# Nanobody recognition of an Nmd3 N-terminal domain-containing protein

The target is an Nmd3 N-terminal domain-containing protein from Archaeoglobales.

Target sequence, possibly a single domain: MKHPCLVQIRDVDYKKLEDVVNRAGRFNVEVSKVKNGVDIYFDDVNDARVFISNVKKIHNFSIKFSTRFAGVRGGRVRVLFVYCLRGQHF

Starting nanobody, numbered sequentially along its chain: QVQLVESGGGLVQVGGSLRLSCVVSGSIKNILGMGWYRQAPGKRREMVADINFFDRASYAGSVKGRFTISRDNAKKTSYLQMNNVKPEDTGVYYCRLWSRRIYWGQGTQVTVSS

In silico complex, binder last:
Amino acid sequence: MKHPCLVQIRDVDYKKLEDVVNRAGRFNVEVSKVKNGVDIYFDDVNDARVFISNVKKIHNFSIKFSTRFAGVRGGRVRVLFVYCLRGQHF
Amino acid sequence: QVQLVESGGGLVQVGGSLRLSCVVSGSIKNILGMGWYRQAPGKRREMVADINFFDRASYAGSVKGRFTISRDNAKKTSYLQMNNVKPEDTGVYYCRLWSRRIYWGQGTQVTVSS
Repeated sequence: MKHPCLVQIRDVDYKKLEDVVNRAGRFNVEVSKVKNGVDIYFDDVNDARVFISNVKKIHNFSIKFSTRFAGVRGGRVRVLFVYCLRGQHF
Repeated sequence: QVQLVESGGGLVQVGGSLRLSCVVSGSIKNILGMGWYRQAPGKRREMVADINFFDRASYAGSVKGRFTISRDNAKKTSYLQMNNVKPEDTGVYYCRLWSRRIYWGQGTQVTVSS
């Protein structure tokens, strides 16, 4: 079973944000606008990790990993993996 | 499965206005950008206007100030408002969608007559 993953992009300038969103588009994702960035929903954490590896080669991010309870499905507790990629100044 | 359906093409007089629409149908998770390209006989297909995920528009120099691209995310539709049209605007206008790949519509004819 695939583990869903949310990748949050925060506090980046527009050119960086546009590049990141375009690169995310190569994956089977849903992208949502938020106040200070975007949320990128991957259905498979392995794809998210590939994406993160690719974008961190080009842009400087601080990366924070966490998990969230994502409800219950078929009697099993679901966990959402969350990576927050926050832009670094300079 | 994913189809782009253009409408609104036709005959328009020089100096007149026309509004093109492109509706995205089928199962698509992301619309990261939409745009309009055109092709006149004997010429290459050229970009006319683009609108990105953040609703920022870009235009070919030849149409700046005359054409406006917009979109309605709820309707999965992009619009091209063509004002003060010129004979050189004549051609087949193609809708373009950027998602996981580039999708094209079948085109709609715009003919500017004097």

All structures and outcomes here are computed predictions, and no binding has been measured.

## Step 1: N30F/L32A/F54Y/R56Y

The predicted effect of N30F/L32A/F54Y/R56Y on binding is strongly negative. In the starting binder's CDR1, N30 hydrogen-bonds to the backbone of target V31, and L32 rests on target G25. In CDR2, F54 lies among target Y14, L17, E18, V21 and V38, while R56 leans on that same tyrosine. The variant has no reliable placement, so no single substitution can be blamed. The starting sequence remains the working design.

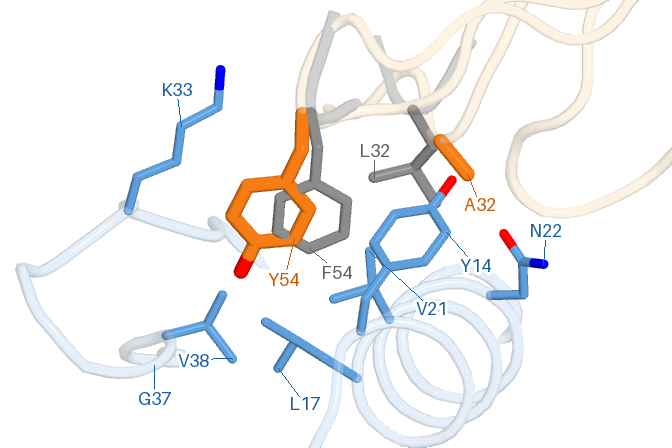
F54Y and L32A near target Y14, L17, V21 and V38, with old side chains gray, new ones orange and target residues blue. Only one of the repeated predictions is pictured each time, with dashes for its possible hydrogen bonds; a bond that most other predictions lack is treated as absent in the text.

## Step 2: R101G

R101G is expected to leave binding about as it is. This CDR3 arginine has no lasting contact, whereas glycine forms a backbone-to-backbone hydrogen bond with target G25. Binder W98 engages target N22, and binder L32 shifts from target G25 to V31. The rearrangement brings no clear net gain and is not kept.

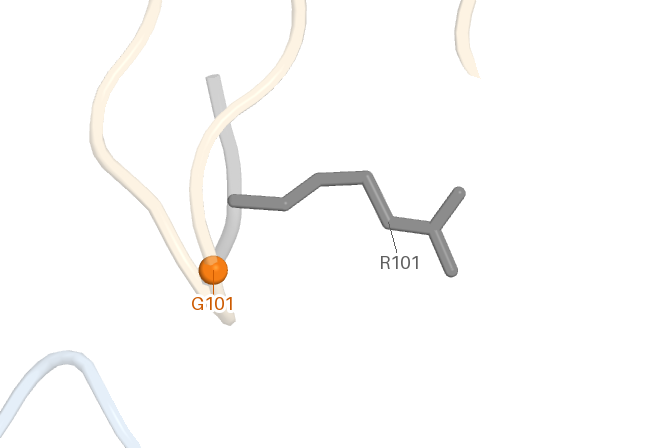
The binder's R101G site, with no target residue near enough to draw.

## Step 3: L32A/N52A/D55T/R56K

L32A/N52A/D55T/R56K is predicted to be highly unfavorable for binding. It shortens L32 and removes the CDR2 side chains that hydrogen-bond to target Y14 and E18 (N52), form a salt bridge with target K33 (D55) and lean on target Y14 (R56). No dependable complex emerges to separate these effects, and the set is dropped.

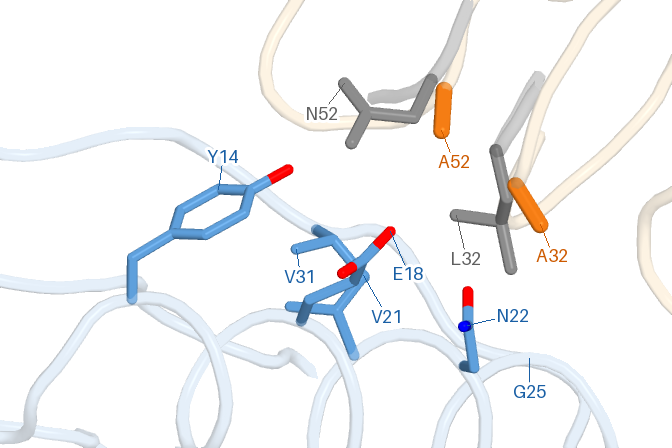
L32A and N52A, overlaid on the earlier pose, near target Y14, E18, V21 and G25.

## Step 4: N52V

Carrying N52V, the modelled complex appears far less stable than that of the working design. Valine is close to asparagine in size, but its side chain cannot hydrogen-bond to target Y14 or E18. The variant's position is uncertain, though the result suggests that this site needs a polar partner. N52 stays.

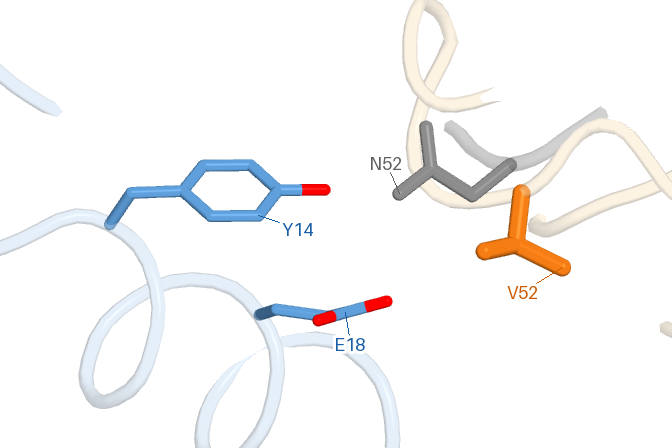
N52V, overlaid on the earlier pose, beside target Y14 and E18.

## Step 5: R100I

R100I makes predicted binding weaker. The CDR3 arginine only grazes target G25, R26 and N28, and the isoleucine variant cannot be placed with assurance. Such light contacts do not explain the loss, although branching close to the backbone may constrain the loop. The substitution is rejected.

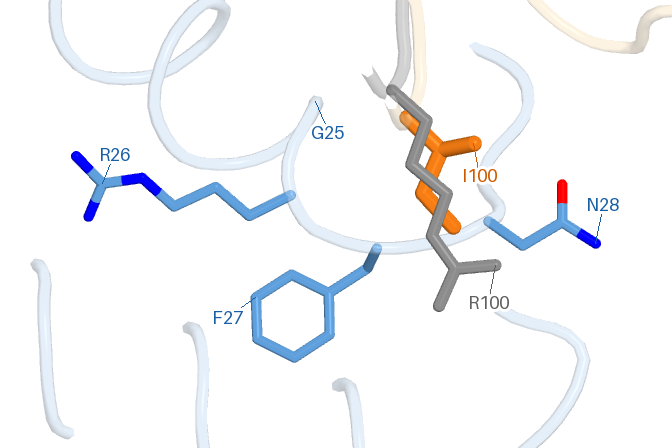
R100I near target G25, R26, F27 and N28.

## Step 6: N30W

The computed effect of N30W on binding is sharply negative. Binder N30 lies against E30 on a target strand and hydrogen-bonds to the neighboring V31 backbone. With tryptophan, no convincing arrangement is found. A large ring probably does not fit so near the strand, which would also be consistent with N30F in step 1. N30 is retained.

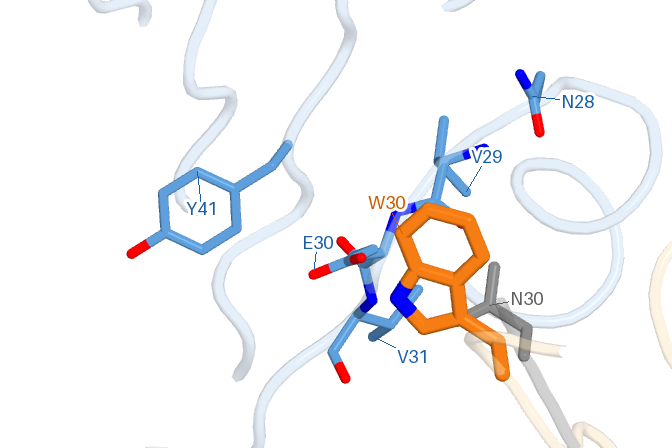
N30W, overlaid on the earlier pose, near target N28, V29, E30 and V31.

## Step 7: W98L/S99A/R100G/R101G

W98L/S99A/R100G/R101G is expected to improve binding greatly, and it becomes the working design. In CDR3, W98 only brushes target N22, but leucine settles against both N22 and G25. A99, like the serine, stays marginal. Both glycines make backbone hydrogen bonds with target G25, which, having no side chain, plausibly lets the loop approach closely.

Binder K29 gains a salt bridge with target D43, and binder L32 and F54 reach target V31 and K33, respectively. Binder N52 loses its bond to target Y14, while binder F53 and D55 lose their polar links to target K33. R101G alone was neutral, so the gain appears to require something from the other substitutions.

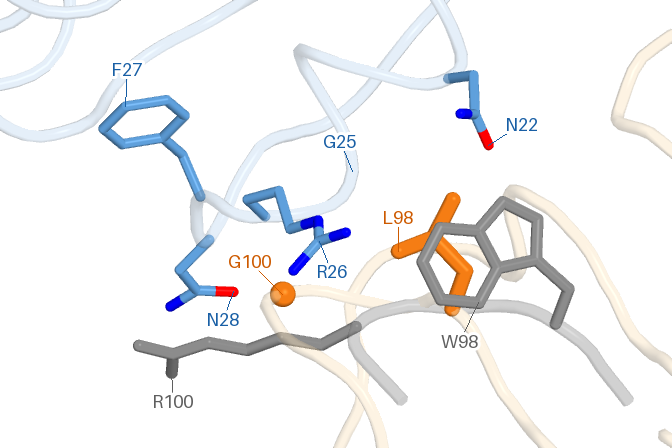
R100G and W98L near target N22, G25, R26 and N28.

## Step 8: I28V

I28V is predicted to be neutral for binding. Neither side chain at this CDR1 position holds a steady contact with the target, so trimming a methyl group probably matters little. Binder K29 slips off target E30 without evident cost. The working design keeps I28.

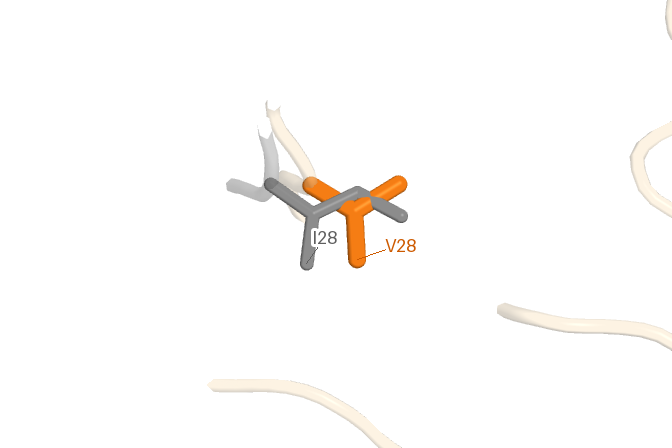
The binder's I28V site, with no target residue within drawing range.

## Step 9: G100R

With G100R, the modelled complex appears about as stable as that of the working design. The restored arginine trades the backbone bond to target G25 for contact with target N28, and the salt bridge from binder K29 to target D43 disappears. Glycine here therefore seems dispensable and is unlikely to explain step 7 alone. With no clear gain, G100 stays.

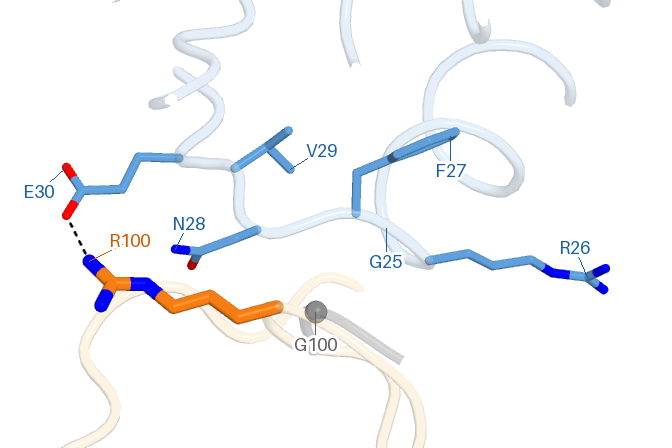
G100R near target G25, R26, N28 and E30.

## Step 10: L32F/N52R/L98Y/G100F

L32F/N52R/L98Y/G100F makes predicted binding much weaker. Aromatic rings replace three binder residues that meet target G25, and a long arginine replaces the asparagine bonded to target E18. Crowding is a plausible cause, but the variant has no trustworthy placement to confirm it. The set is discarded.

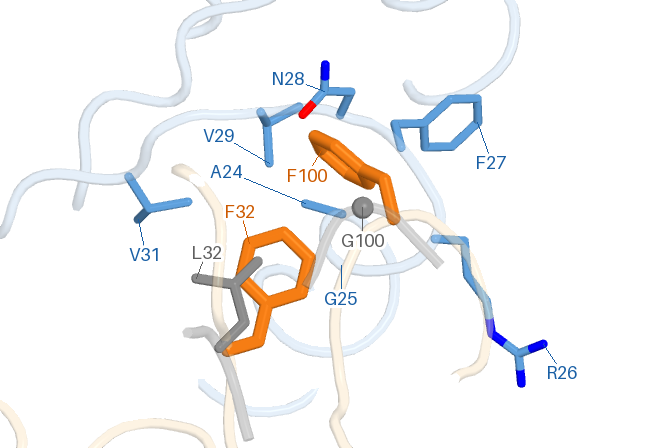
G100F and L32F, overlaid on the earlier pose, around target G25, R26, N28 and V31.

## Step 11: L32V/R96K/L98F/G101R

The predicted effect of L32V/R96K/L98F/G101R on binding is negative. Binder V32 keeps target G25 and exchanges V31 for V21, while binder F98 extends to target R26. In CDR3, K96 avoids the arginine's proximity to that like-charged residue, but R101 gives up the backbone bond to target G25.

Binder N30 moves its hydrogen bond from target V31 to N28. Also lost are binder K29's salt bridge with target D43 and binder I102's contact with target R26. These losses may outweigh the gains, though the responsible substitution is unknown. None is kept.

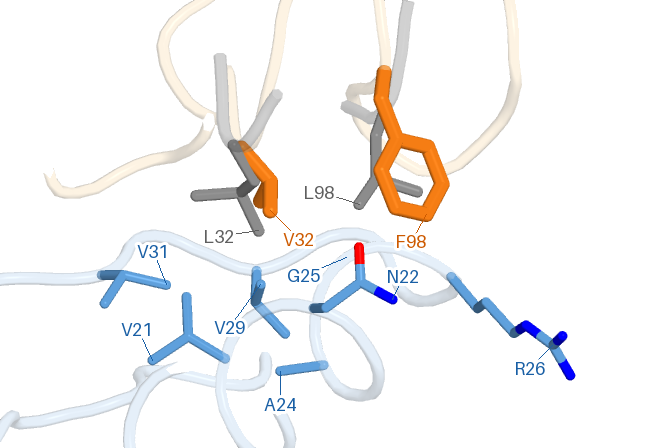
L32V and L98F near target V21, N22, G25, R26 and V31.

## Step 12: R96I

R96I is expected to weaken binding. It removes a positive charge near target R26, which might seem helpful, but isoleucine finds no contact and binder I102 loses its hold on that target arginine. The same loss accompanied R96K in step 11, so R96 may help to shape CDR3. It is retained.

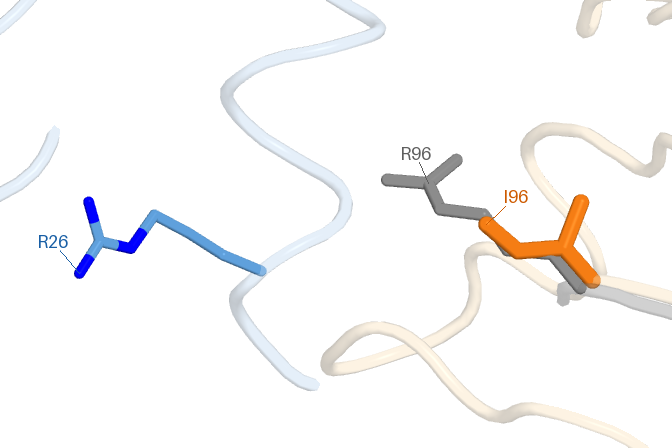
R96I beside target R26.

## Step 13: G100D

G100D is predicted to be unfavorable for binding. Like arginine in step 9, aspartate meets target N28 and forfeits the backbone bond to target G25. This time, binder L32 also leaves target G25 and binder F54 leaves target Y14. That wider loosening may explain the difference, even though binder R96 no longer sits near target R26. G100 stays.

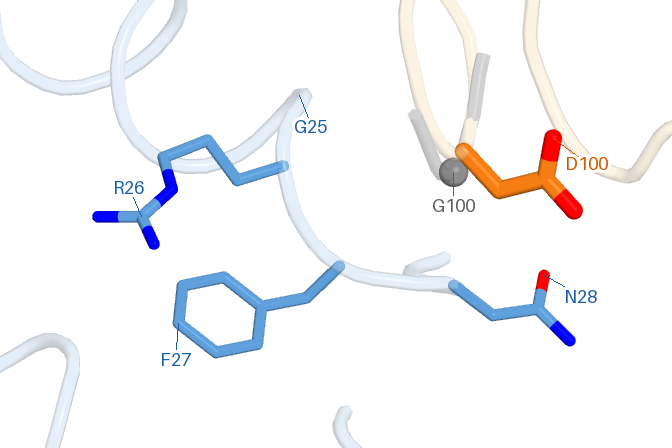
G100D near target G25, R26, F27 and N28.

## Step 14: G101V

Once it carries G101V, the computed complex appears much less stable than that of the working design. The backbone bond to target G25 gives way to a glancing contact, and binder I102 separates from target R26. Valine's branching may prevent a loop conformation that glycine adopts easily. The substitution is dropped.

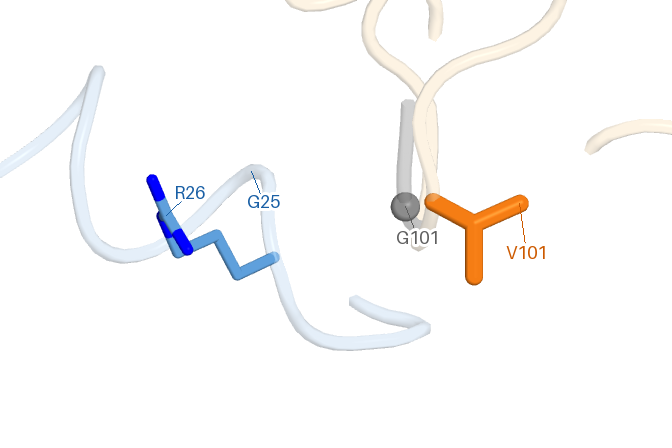
G101V beside target G25 and R26.

## Step 15: L32I

L32I makes predicted binding stronger and joins the working design. Isoleucine keeps leucine's contacts with target G25 and V31 and adds V21, while binder R96 is no longer close to target R26. The two side chains are isomers, so shape is the likely advantage: isoleucine spans target helix and strand, whereas the shorter valine of step 11 missed V31.

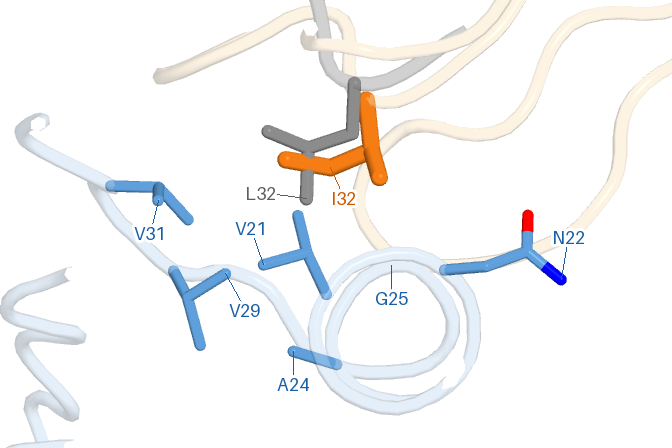
L32I among target V21, N22, G25 and V31.

## Step 16: G33Q

The predicted effect of G33Q on binding is neutral. This CDR1 glycine makes no sustained contact, and glutamine merely skims target N22. There seems to be room for a side chain but little for it to grip, and G33 is kept.

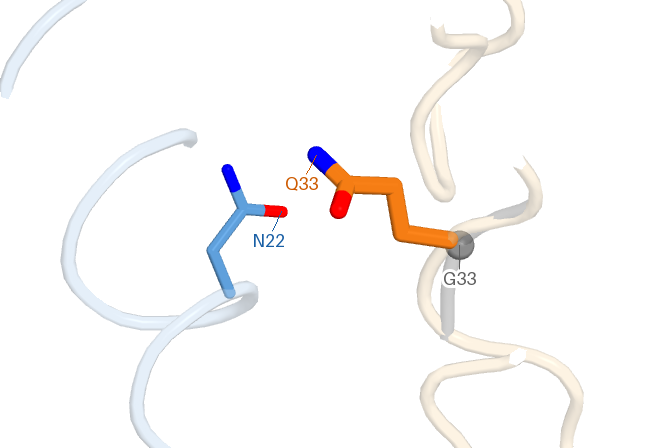
G33Q beside target N22.

## Step 17: N30T

N30T is expected to improve binding and is carried forward. Threonine preserves the contact with target E30 and the hydrogen bond to the target V31 backbone, and it also nestles against V31. Binder I32 now reaches target N22 as well. A hydroxyl and a methyl on one compact side chain seem to suit this strand, in contrast to the bulky rings tried earlier.

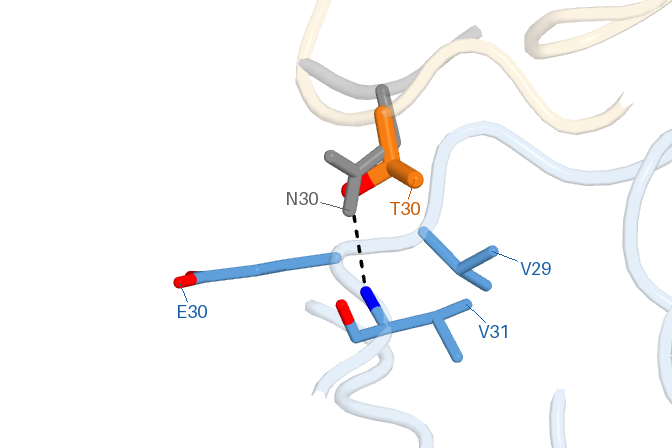
N30T against target V29, E30 and V31.

## Step 18: T30N/I32W/F53L/G101L

T30N/I32W/F53L/G101L is predicted to be very unfavorable for binding. It reverses step 17, puts a large ring in isoleucine's place beside target G25, and gives binder position 101 a branched side chain. It also removes the CDR2 ring that lies against target V21, V31 and K33. No credible complex is available to apportion the loss, and the set is rejected.

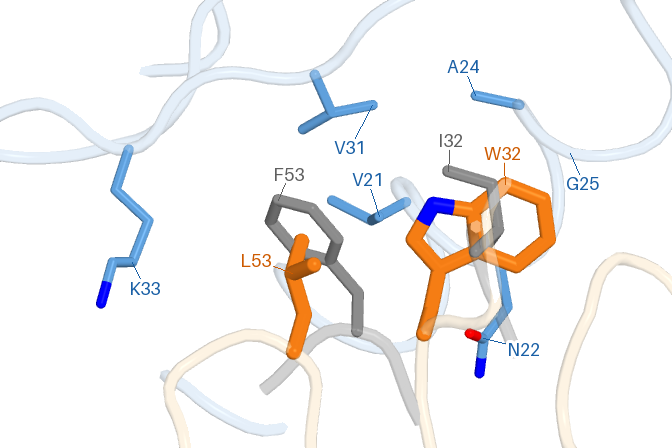
I32W and F53L near target V21, G25, V31 and K33.

## Step 19: G101D

Bearing G101D, the modelled complex appears about as stable as that of the working design. Aspartate loses the backbone bond and only brushes target G25, while binder T30 loses contact with target E30. Losing that bond is thus unlikely to be the whole reason for valine's large penalty, and side-chain shape or polarity probably matters too. G101 is retained.

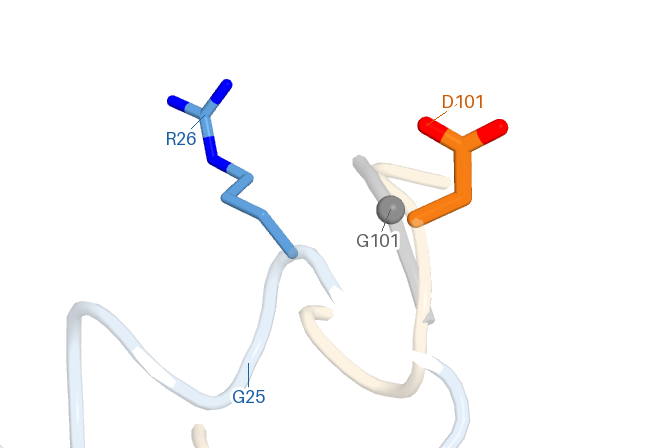
G101D beside target G25 and R26.

## What the target wants from a binder

The best design is that of step 17, carrying N30T/L32I/W98L/S99A/R100G/R101G. It is predicted to bind far better than the starting nanobody, through a confidently modelled interface.

Final sequence: QVQLVESGGGLVQVGGSLRLSCVVSGSIKTIIGMGWYRQAPGKRREMVADINFFDRASYAGSVKGRFTISRDNAKKTSYLQMNNVKPEDTGVYYCRLLAGGIYWGQGTQVTVSS

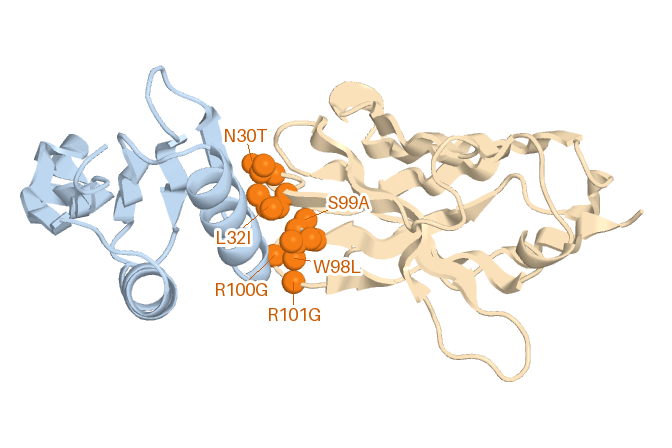
The final complex, with the target pale blue, the binder pale orange and side chains that differ from the start as orange spheres.

In CDR1, the predictions favor a small hydrogen-bonding residue at position 30, with threonine best among those tried against the target V31 backbone. They favor isoleucine at 32, covering target V21, N22, G25 and V31. Binder K29 adds a salt bridge with target D43, although that link appears dispensable.

In CDR2, they favor keeping N52 as a polar partner for target E18. The rings of F53 and F54 cover the hydrophobic surface around target V21, and R56 rests on target Y14 while pairing with E18. These last three positions were changed only in combinations, so their individual importance is uncertain.

In CDR3, they favor the compact L98/A99/G100/G101 segment, with leucine against target N22 and G25 and both glycine backbones bonded to G25. R96 is worth keeping despite its charge. Arginine at 100 and aspartate at 101 are each tolerated.

The predictions argue against tryptophan at binder position 30, valine at 52 or 101, isoleucine at 96 or 100, and aspartate at 100. Every combination that added aromatic bulk around target G25 also fared worse, which suggests that this surface rewards a close fit more than a large side chain.